# Editing a minibinder against RecO

The target is DNA repair protein RecO.

Target sequence: MAVRAVKTEAVVLRSIRYGEADRILHLYTPARGRVSAIAKGVRRTRSRFGGRLEPFFRLRIELHEGRGELLTVTGAQTIDAHPRLRGDAHALDAAARACDAVGRLFETSEPHPGVFNLLCRKLALLDQQVAASQHAEVDGALSARADALAFRLKLLLAAGLAPHLGACACCGEREQLAYFSGAAGGVVCGACEGEAFALDPDAHGFMAQALARPLADAPDASDRALGQVERAISETLAHHAQVRLMPAAGPARRGVSGRPAGAGARTPPAGHESPPGTPAAGIVGRRG

Starting binder: SEFEIRQKRRLIRGARINIEDASEALESGNVSDEEEEDLKRDKRDFQRLVRALEEEVEELERAL

Folding the sequences together gives this model.
Amino acid sequence: MAVRAVKTEAVVLRSIRYGEADRILHLYTPARGRVSAIAKGVRRTRSRFGGRLEPFFRLRIELHEGRGELLTVTGAQTIDAHPRLRGDAHALDAAARACDAVGRLFETSEPHPGVFNLLCRKLALLDQQVAASQHAEVDGALSARADALAFRLKLLLAAGLAPHLGACACCGEREQLAYFSGAAGGVVCGACEGEAFALDPDAHGFMAQALARPLADAPDASDRALGQVERAISETLAHHAQVRLMPAAGPARRGVSGRPAGAGARTPPAGHESPPGTPAAGIVGRRG
Amino acid sequence: SEFEIRQKRRLIRGARINIEDASEALESGNVSDEEEEDLKRDKRDFQRLVRALEEEVEELERAL
Repeated sequence: MAVRAVKTEAVVLRSIRYGEADRILHLYTPARGRVSAIAKGVRRTRSRFGGRLEPFFRLRIELHEGRGELLTVTGAQTIDAHPRLRGDAHALDAAARACDAVGRLFETSEPHPGVFNLLCRKLALLDQQVAASQHAEVDGALSARADALAFRLKLLLAAGLAPHLGACACCGEREQLAYFSGAAGGVVCGACEGEAFALDPDAHGFMAQALARPLADAPDASDRALGQVERAISETLAHHAQVRLMPAAGPARRGVSGRPAGAGARTPPAGHESPPGTPAAGIVGRRG
Repeated sequence: SEFEIRQKRRLIRGARINIEDASEALESGNVSDEEEEDLKRDKRDFQRLVRALEEEVEELERAL
């Protein structure tokens, strides 16, 4: 029986509590794709892992590999903990959704170093954006949905599923590309419309620009256009990968008040719920 | 969801293989007393993990 020590960089996609003191980690790695590992005793007060195995961390991790797909954590060193991200509920929700998308689209051990690098860059940008908003004037509304959809378009590209945007995916026509077909994998003309849905020029432009630009320079678009982009991504994934993702961004604020105990000031009227997909509370509470 | 069921089944398979490896090492007789106790504990831990994951899969399948 060959038993191997594996040393790799990884991002913690998700951490699942198991039993009294253990966690199962889902990791994304550059050379081994998605890896599952158990960290024994990580929640004990004298754990040698401490708080180093939290979701969304970038790590250098040591693993013991037997014959099976469930490895064992034997060591960890934090490369980037994204400390500002951990203090912002919206940034945490965005990180959780980004990691969930990677885990669903790239769920095997097939290596995709570009996906690992893209995810690391996304998480670093989320962390940097929290710092910028804390220390600078508001320069305008930032669209979390636009940023999330730009990231998903880059994931589609990495998966070989980038939408065809320059010509009809059915017939090659270059004019009047006013529809999108997930089944066809791109824009389609009116003659090939079939079960396609209408695609506004703003939505078409968003997708073309997002695929051409770095994540840091993602375009923006109207809510209507972003809805069409999200539908285009969702239909492409459903037809060609049999994957369904969470919504790219959490629900908009509702008008239900979220009051901290002892805040003193009333907050009428505000709807606020914990963002969906937020990892376990241990992320927020590290360093007791 | 089907994704969550698939992932849990992969974990079950991995844990079962780890149980087999521990059993083979215990049967070899070529382990110290401390190694024997560690292997027995690990085997029990993975057996509990398998049972827990199988229950979770059943619950998810009923919700489909």

Every structure and binding effect described here is computed, not measured.

## 1. L11->M + D45->F

In the starting binder, our first parent sequence, L11 rests against target I24 and H26, while D45 pairs with target K40. Our calculations indicate that these edits strongly disfavor complex formation. No reliable pose emerges. Methionine may fit less snugly, and phenylalanine cannot form a salt bridge.

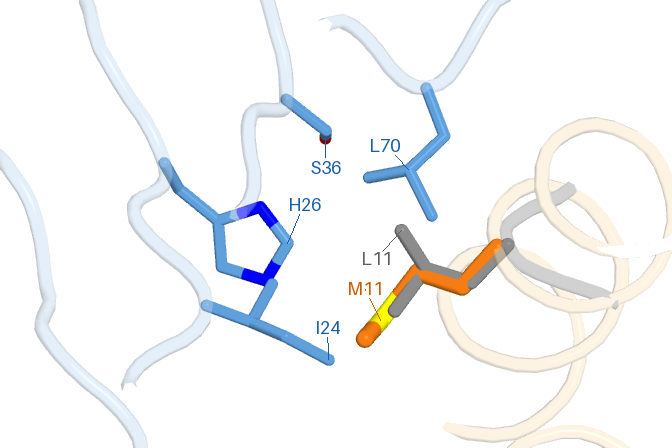
L11->M overlaid on the parent pose near target I24, H26, S36 and L70, with the old side chain gray, the new orange and the target blue. Throughout, dashed lines are the polar contacts of just the one model drawn; the discussion ignores those that don't recur across predictions.

## 2. R13->Y + I17->L + L49->Y

Binder R13 pairs with target E69, I17 touches target R67 and G68, and L49 meets target Y18 and I24. These edits likely make the binder much looser. Its placement is uncertain, but lost charge or crowding at position 49 could contribute.

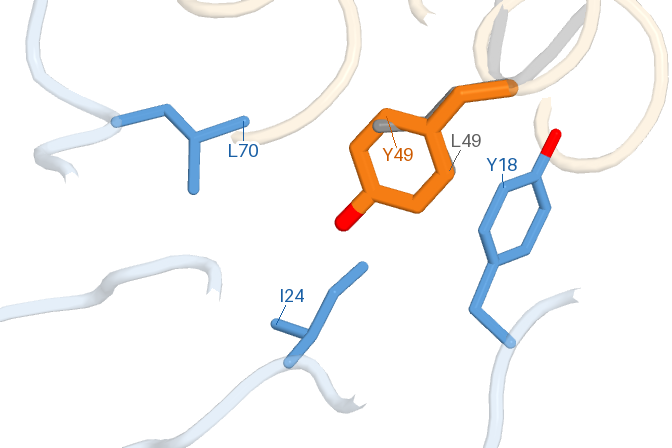
L49->Y overlaid on the parent pose near target Y18, I24 and L70.

## 3. A15->L + A52->G

Binder A15 grazes target L70, and A52 grazes target Y18. The result is likely a far poorer binder, with no dependable pose. Leucine may be too bulky here, or glycine may weaken the second helix.

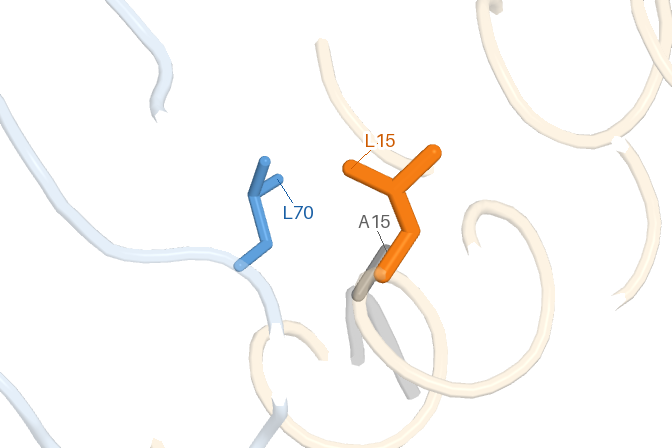
A15->L beside target L70.

## 4. F3->D + Q7->K + R48->V

Binder F3 lies against target G103, R104 and E107. Q7 hydrogen-bonds to target R34 and E107, and R48 shares a backbone hydrogen bond with target Y18. With these edits, the complex is predicted to be much less stable. Its geometry is unresolved, though losing the ring or placing lysine near target R34 could hurt.

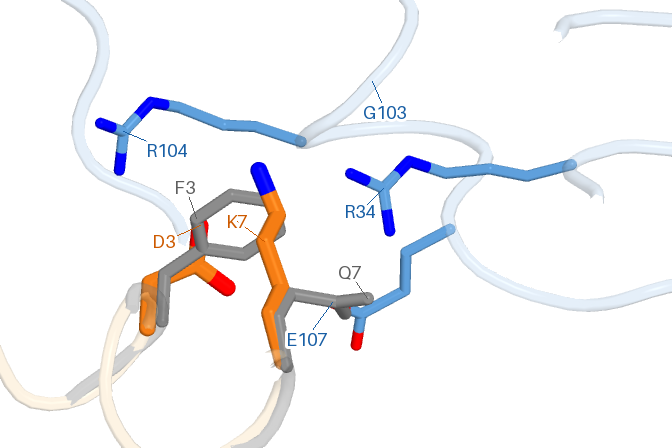
F3->D + Q7->K overlaid on the parent pose near target R34, G103, R104 and E107.

## 5. D21->T + E24->A

Binder D21 touches target M1 and forms a salt bridge with target R67, which E24 only brushes. Calculations indicate that the pair strongly disfavors binding. No convincing pose appears, perhaps because removing both acids weakens attraction to that arginine.

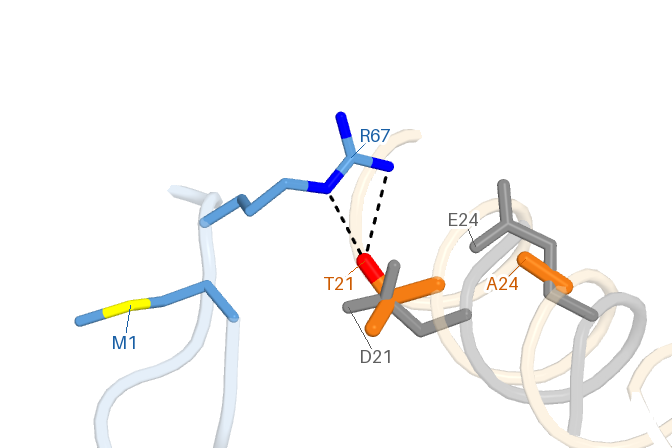
D21->T + E24->A near target M1 and R67.

## 6. Q7->M + R10->K + I17->V

Binder Q7 hydrogen-bonds to target R34 and E107, R10 holds E107 by its charge and backbone, and I17 touches target R67 and G68. This variant is likely neither tighter nor looser, so the starting design remains the parent sequence.

M7 leans on Q7's former partners, and V17 keeps its packing. K10 makes only glancing contact, and R13 loses target E69. Nonpolar packing may offset the missing polar bonds.

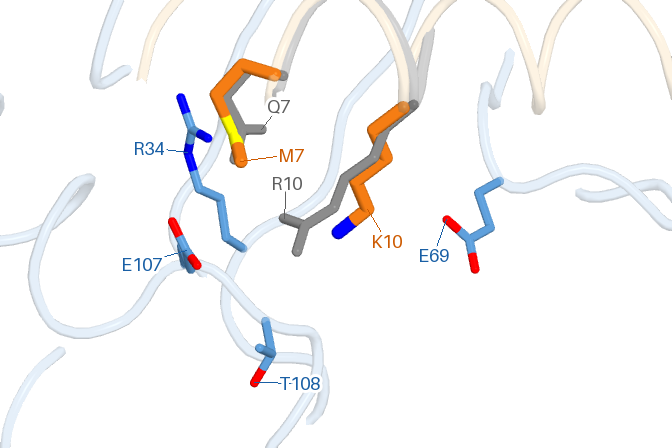
R10->K + Q7->M near target R34, E69, E107 and T108.

## 7. F3->Y

Binder F3, early in the first helix, sits against target G103, R104 and E107. Tyrosine here likely gives a better binder, and this becomes the parent sequence.

Y3 stays against target R104 and hydrogen-bonds to the G103 backbone. That bond, enabled by the added hydroxyl, plausibly explains the gain, although binder R13 loses its bridge to target E69.

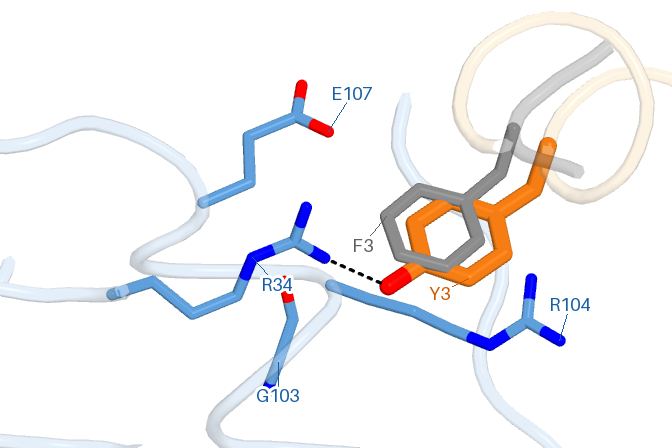
F3->Y near target R34, G103, R104 and E107.

## 8. Y3->F + D42->E

Binder Y3 bonds to target G103, while D42 pairs with target K40. Given both edits, the complex is expected to be far less stable.

F3 resumes its earlier packing without the hydrogen bond, and E42 scarcely reaches K40. The reversion presumably surrenders the previous gain, and the longer acid may fit poorly.

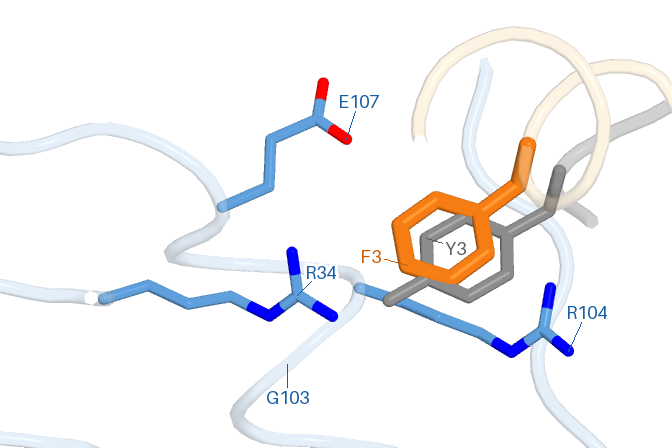
Y3->F near target R34, G103, R104 and E107.

## 9. Y3->W + D42->Q

These edits replace the same binder partners of target G103 and K40. Calculations indicate a roughly neutral effect on binding, and the parent sequence stays.

W3 rests on target R104, while Q42 has no lasting contact. The larger ring may compensate, but the contacts do not explain why losing both polar links costs so little.

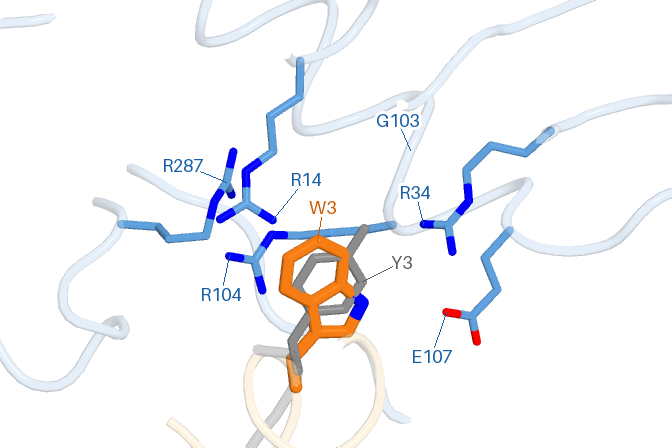
Y3->W near target R14, R34, G103, R104, E107 and R287.

## 10. L49->Q + A52->N

Binder L49 and A52 both lie against target Y18, and L49 also meets target I24. The edits likely loosen binding greatly. No trustworthy pose results, but polar amides probably suit this hydrophobic patch poorly.

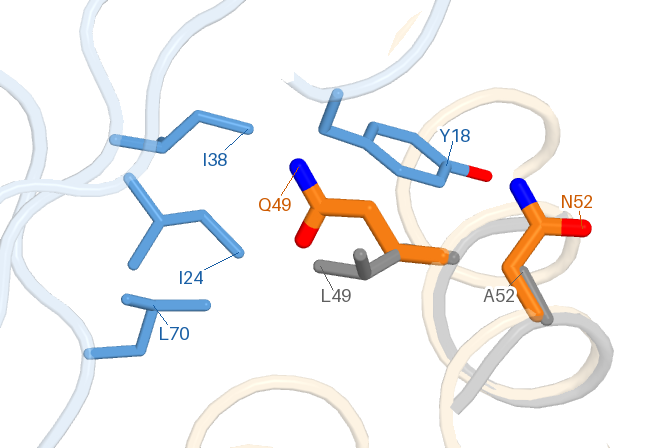
L49->Q + A52->N overlaid on the parent pose near target Y18, I24, I38 and L70.

## 11. A15->I

Binder A15 only skims target L70. Isoleucine here likely yields a much poorer binder than the parent sequence.

I15 now presses against L70, but binder L11 loses target H26, I17 loses target R67, and K8 approaches the similarly charged target R14. The extra bulk may disturb neighboring contacts.

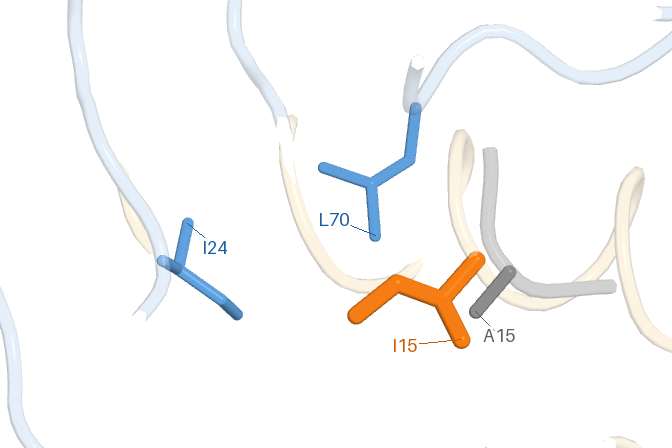
A15->I near target I24 and L70.

## 12. E20->Q + D45->N

Binder E20 forms a salt bridge with target R67, while D45 now only brushes target K40. With both acids neutralized, the complex is predicted to be much less stable.

Q20 merely grazes R67, N45 grazes target Y18, and binder R10 loses its bridge to target E107. Weaker charge pairing is a plausible cause.

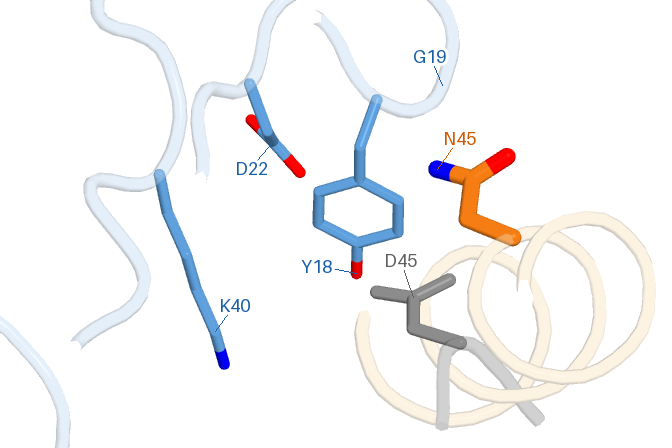
D45->N near target Y18, G19, D22 and K40.

## 13. Y3->F + D42->E + E59->R

Binder Y3 bonds to target G103, D42 pairs with target K40, and E59 has no regular target partner. Calculations indicate that this combination strongly disfavors binding.

F3 packs without the hydrogen bond, and neither E42 nor R59 holds the target. The losses probably mirror variant 8, with no evident rescue from arginine.

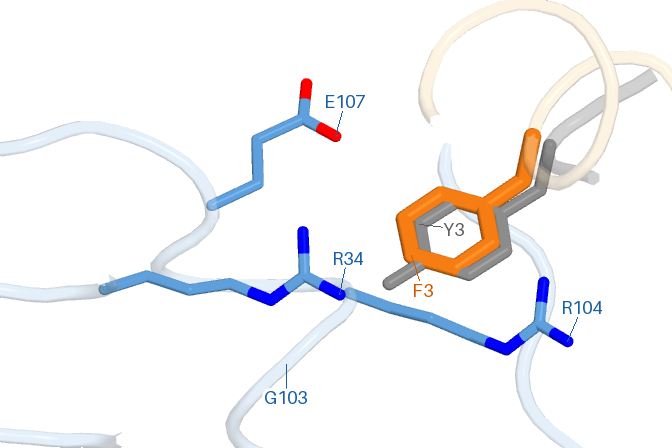
Y3->F beside target R34, G103, R104 and E107.

## 14. A15->I + N18->K

Binder A15 skims target L70, whose backbone hydrogen-bonds with binder N18. Together these edits likely tighten binding, and both join Y3 in the parent sequence.

The pose shifts. K18 keeps the backbone bond and lies against target I38 and L70, while I15 hardly touches L70. Y3 gains packing, though some contacts disappear, including R10's bridge to target E107. Comparison with variant 11 credits N18->K in this background, probably because lysine's long hydrocarbon stem can cover nonpolar surface.

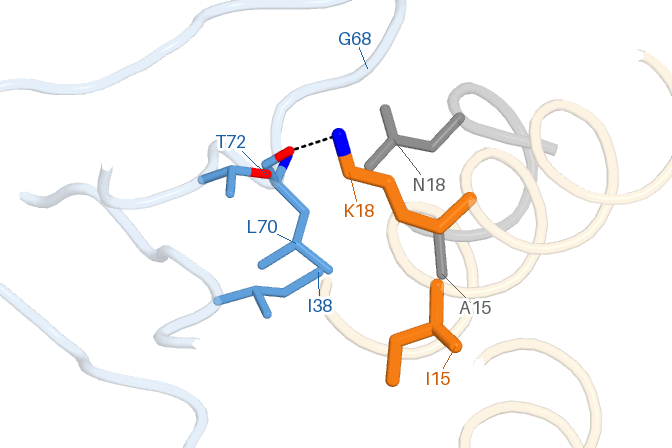
N18->K + A15->I near target I38, G68, L70 and T72.

## 15. Y3->F + Q7->L + E59->R

Binder Y3 bonds to target G103, Q7 bonds to target R34 and E107, and E59 remains unengaged. The variant is likely a better binder, and all three edits carry forward.

F3 retains the ring packing, L7 meets target H26, and R59 finds no steady partner. Leucine's packing may outweigh the lost hydrogen bonds, although no variant isolates it.

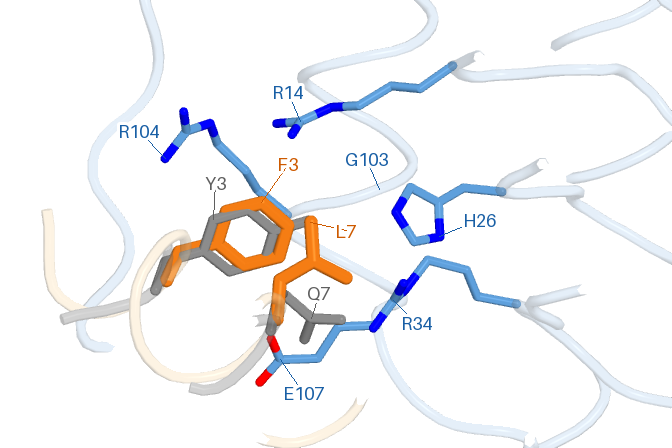
Y3->F + Q7->L near target R14, H26, R34, G103, R104 and E107.

## 16. E4->D + D42->P + L49->K

Binder E4 bridges to target R14 and R104, D42 pairs with target K40, and L49 covers target Y18 and I24. With these edits, the modelled complex is far less stable.

The binder docks differently: D4 is unengaged, P42 touches target V256, and K49 meets target E137 and V138. A shorter acid, a helix-breaking proline and a charge on a hydrophobic patch could each undermine the original site.

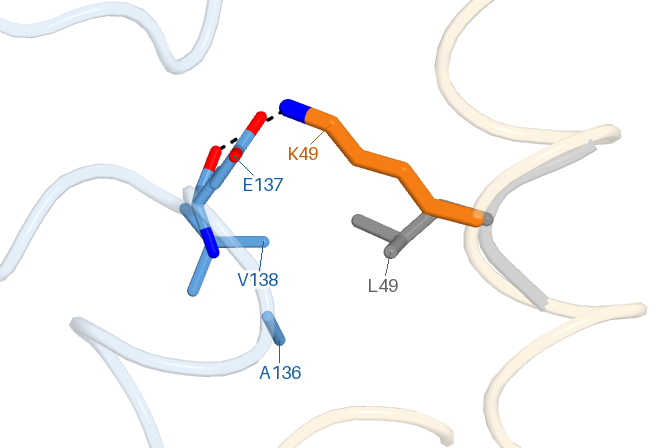
L49->K near target A136, E137 and V138, with the old binder overlaid on the new pose.

## 17. L7->S + D45->E

Binder L7 touches target H26, while D45 now lies against target Y18 and G19, near target D22. Calculations indicate that these edits strongly disfavor complex formation, so they are dropped.

S7 hydrogen-bonds to target R34, E45 remains near D22's negative charge, and binder R10 loses its backbone bond to target E107. Serine's bond may be a poor trade for leucine's packing.

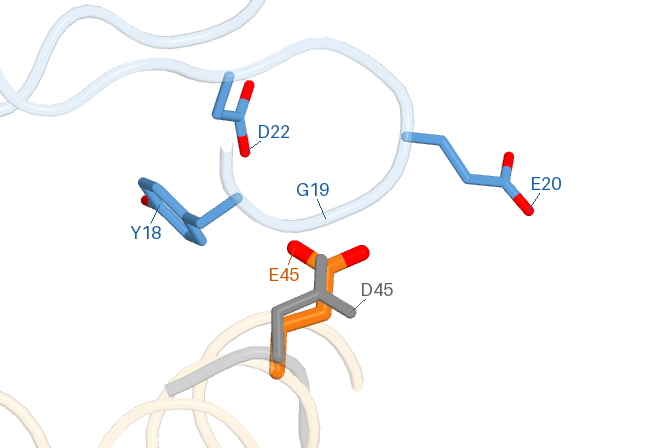
D45->E near target Y18, G19, E20 and D22.

## What RecO wants from a binder

The best design is variant 15: SEFEIRLKRRLIRGIRIKIEDASEALESGNVSDEEEEDLKRDKRDFQRLVRALEEEVERLERAL

It carries Q7->L + A15->I + N18->K + E59->R and is predicted to bind far better than the start.

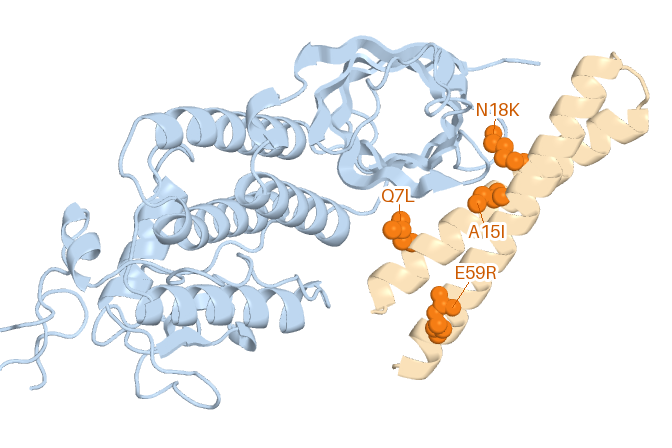
The final complex, with the target pale blue, the binder pale orange and side chains changed from the start as orange spheres.

The predictions favor an aromatic ring at binder position 3 against target R104, and leucine at 7 against target H26. Binder L11, F46 and L49 supply hydrophobic cover for the target's Y18, I24, I38 and L70, joined by lysine at 18, which combines packing with a backbone hydrogen bond.

Around this core, the favored design matches charges: binder E4 with target R14 and R104, E20 and D21 with target R67, D42 with target K40, and R6 and R10 with target E107 and E69, respectively.

The predictions argue against polar residues or tyrosine at binder position 49, glutamate or proline at 42, removing the acids facing target R67, and enlarging position 15 without K18. Most of these warnings come from combined edits, so individual blame remains uncertain.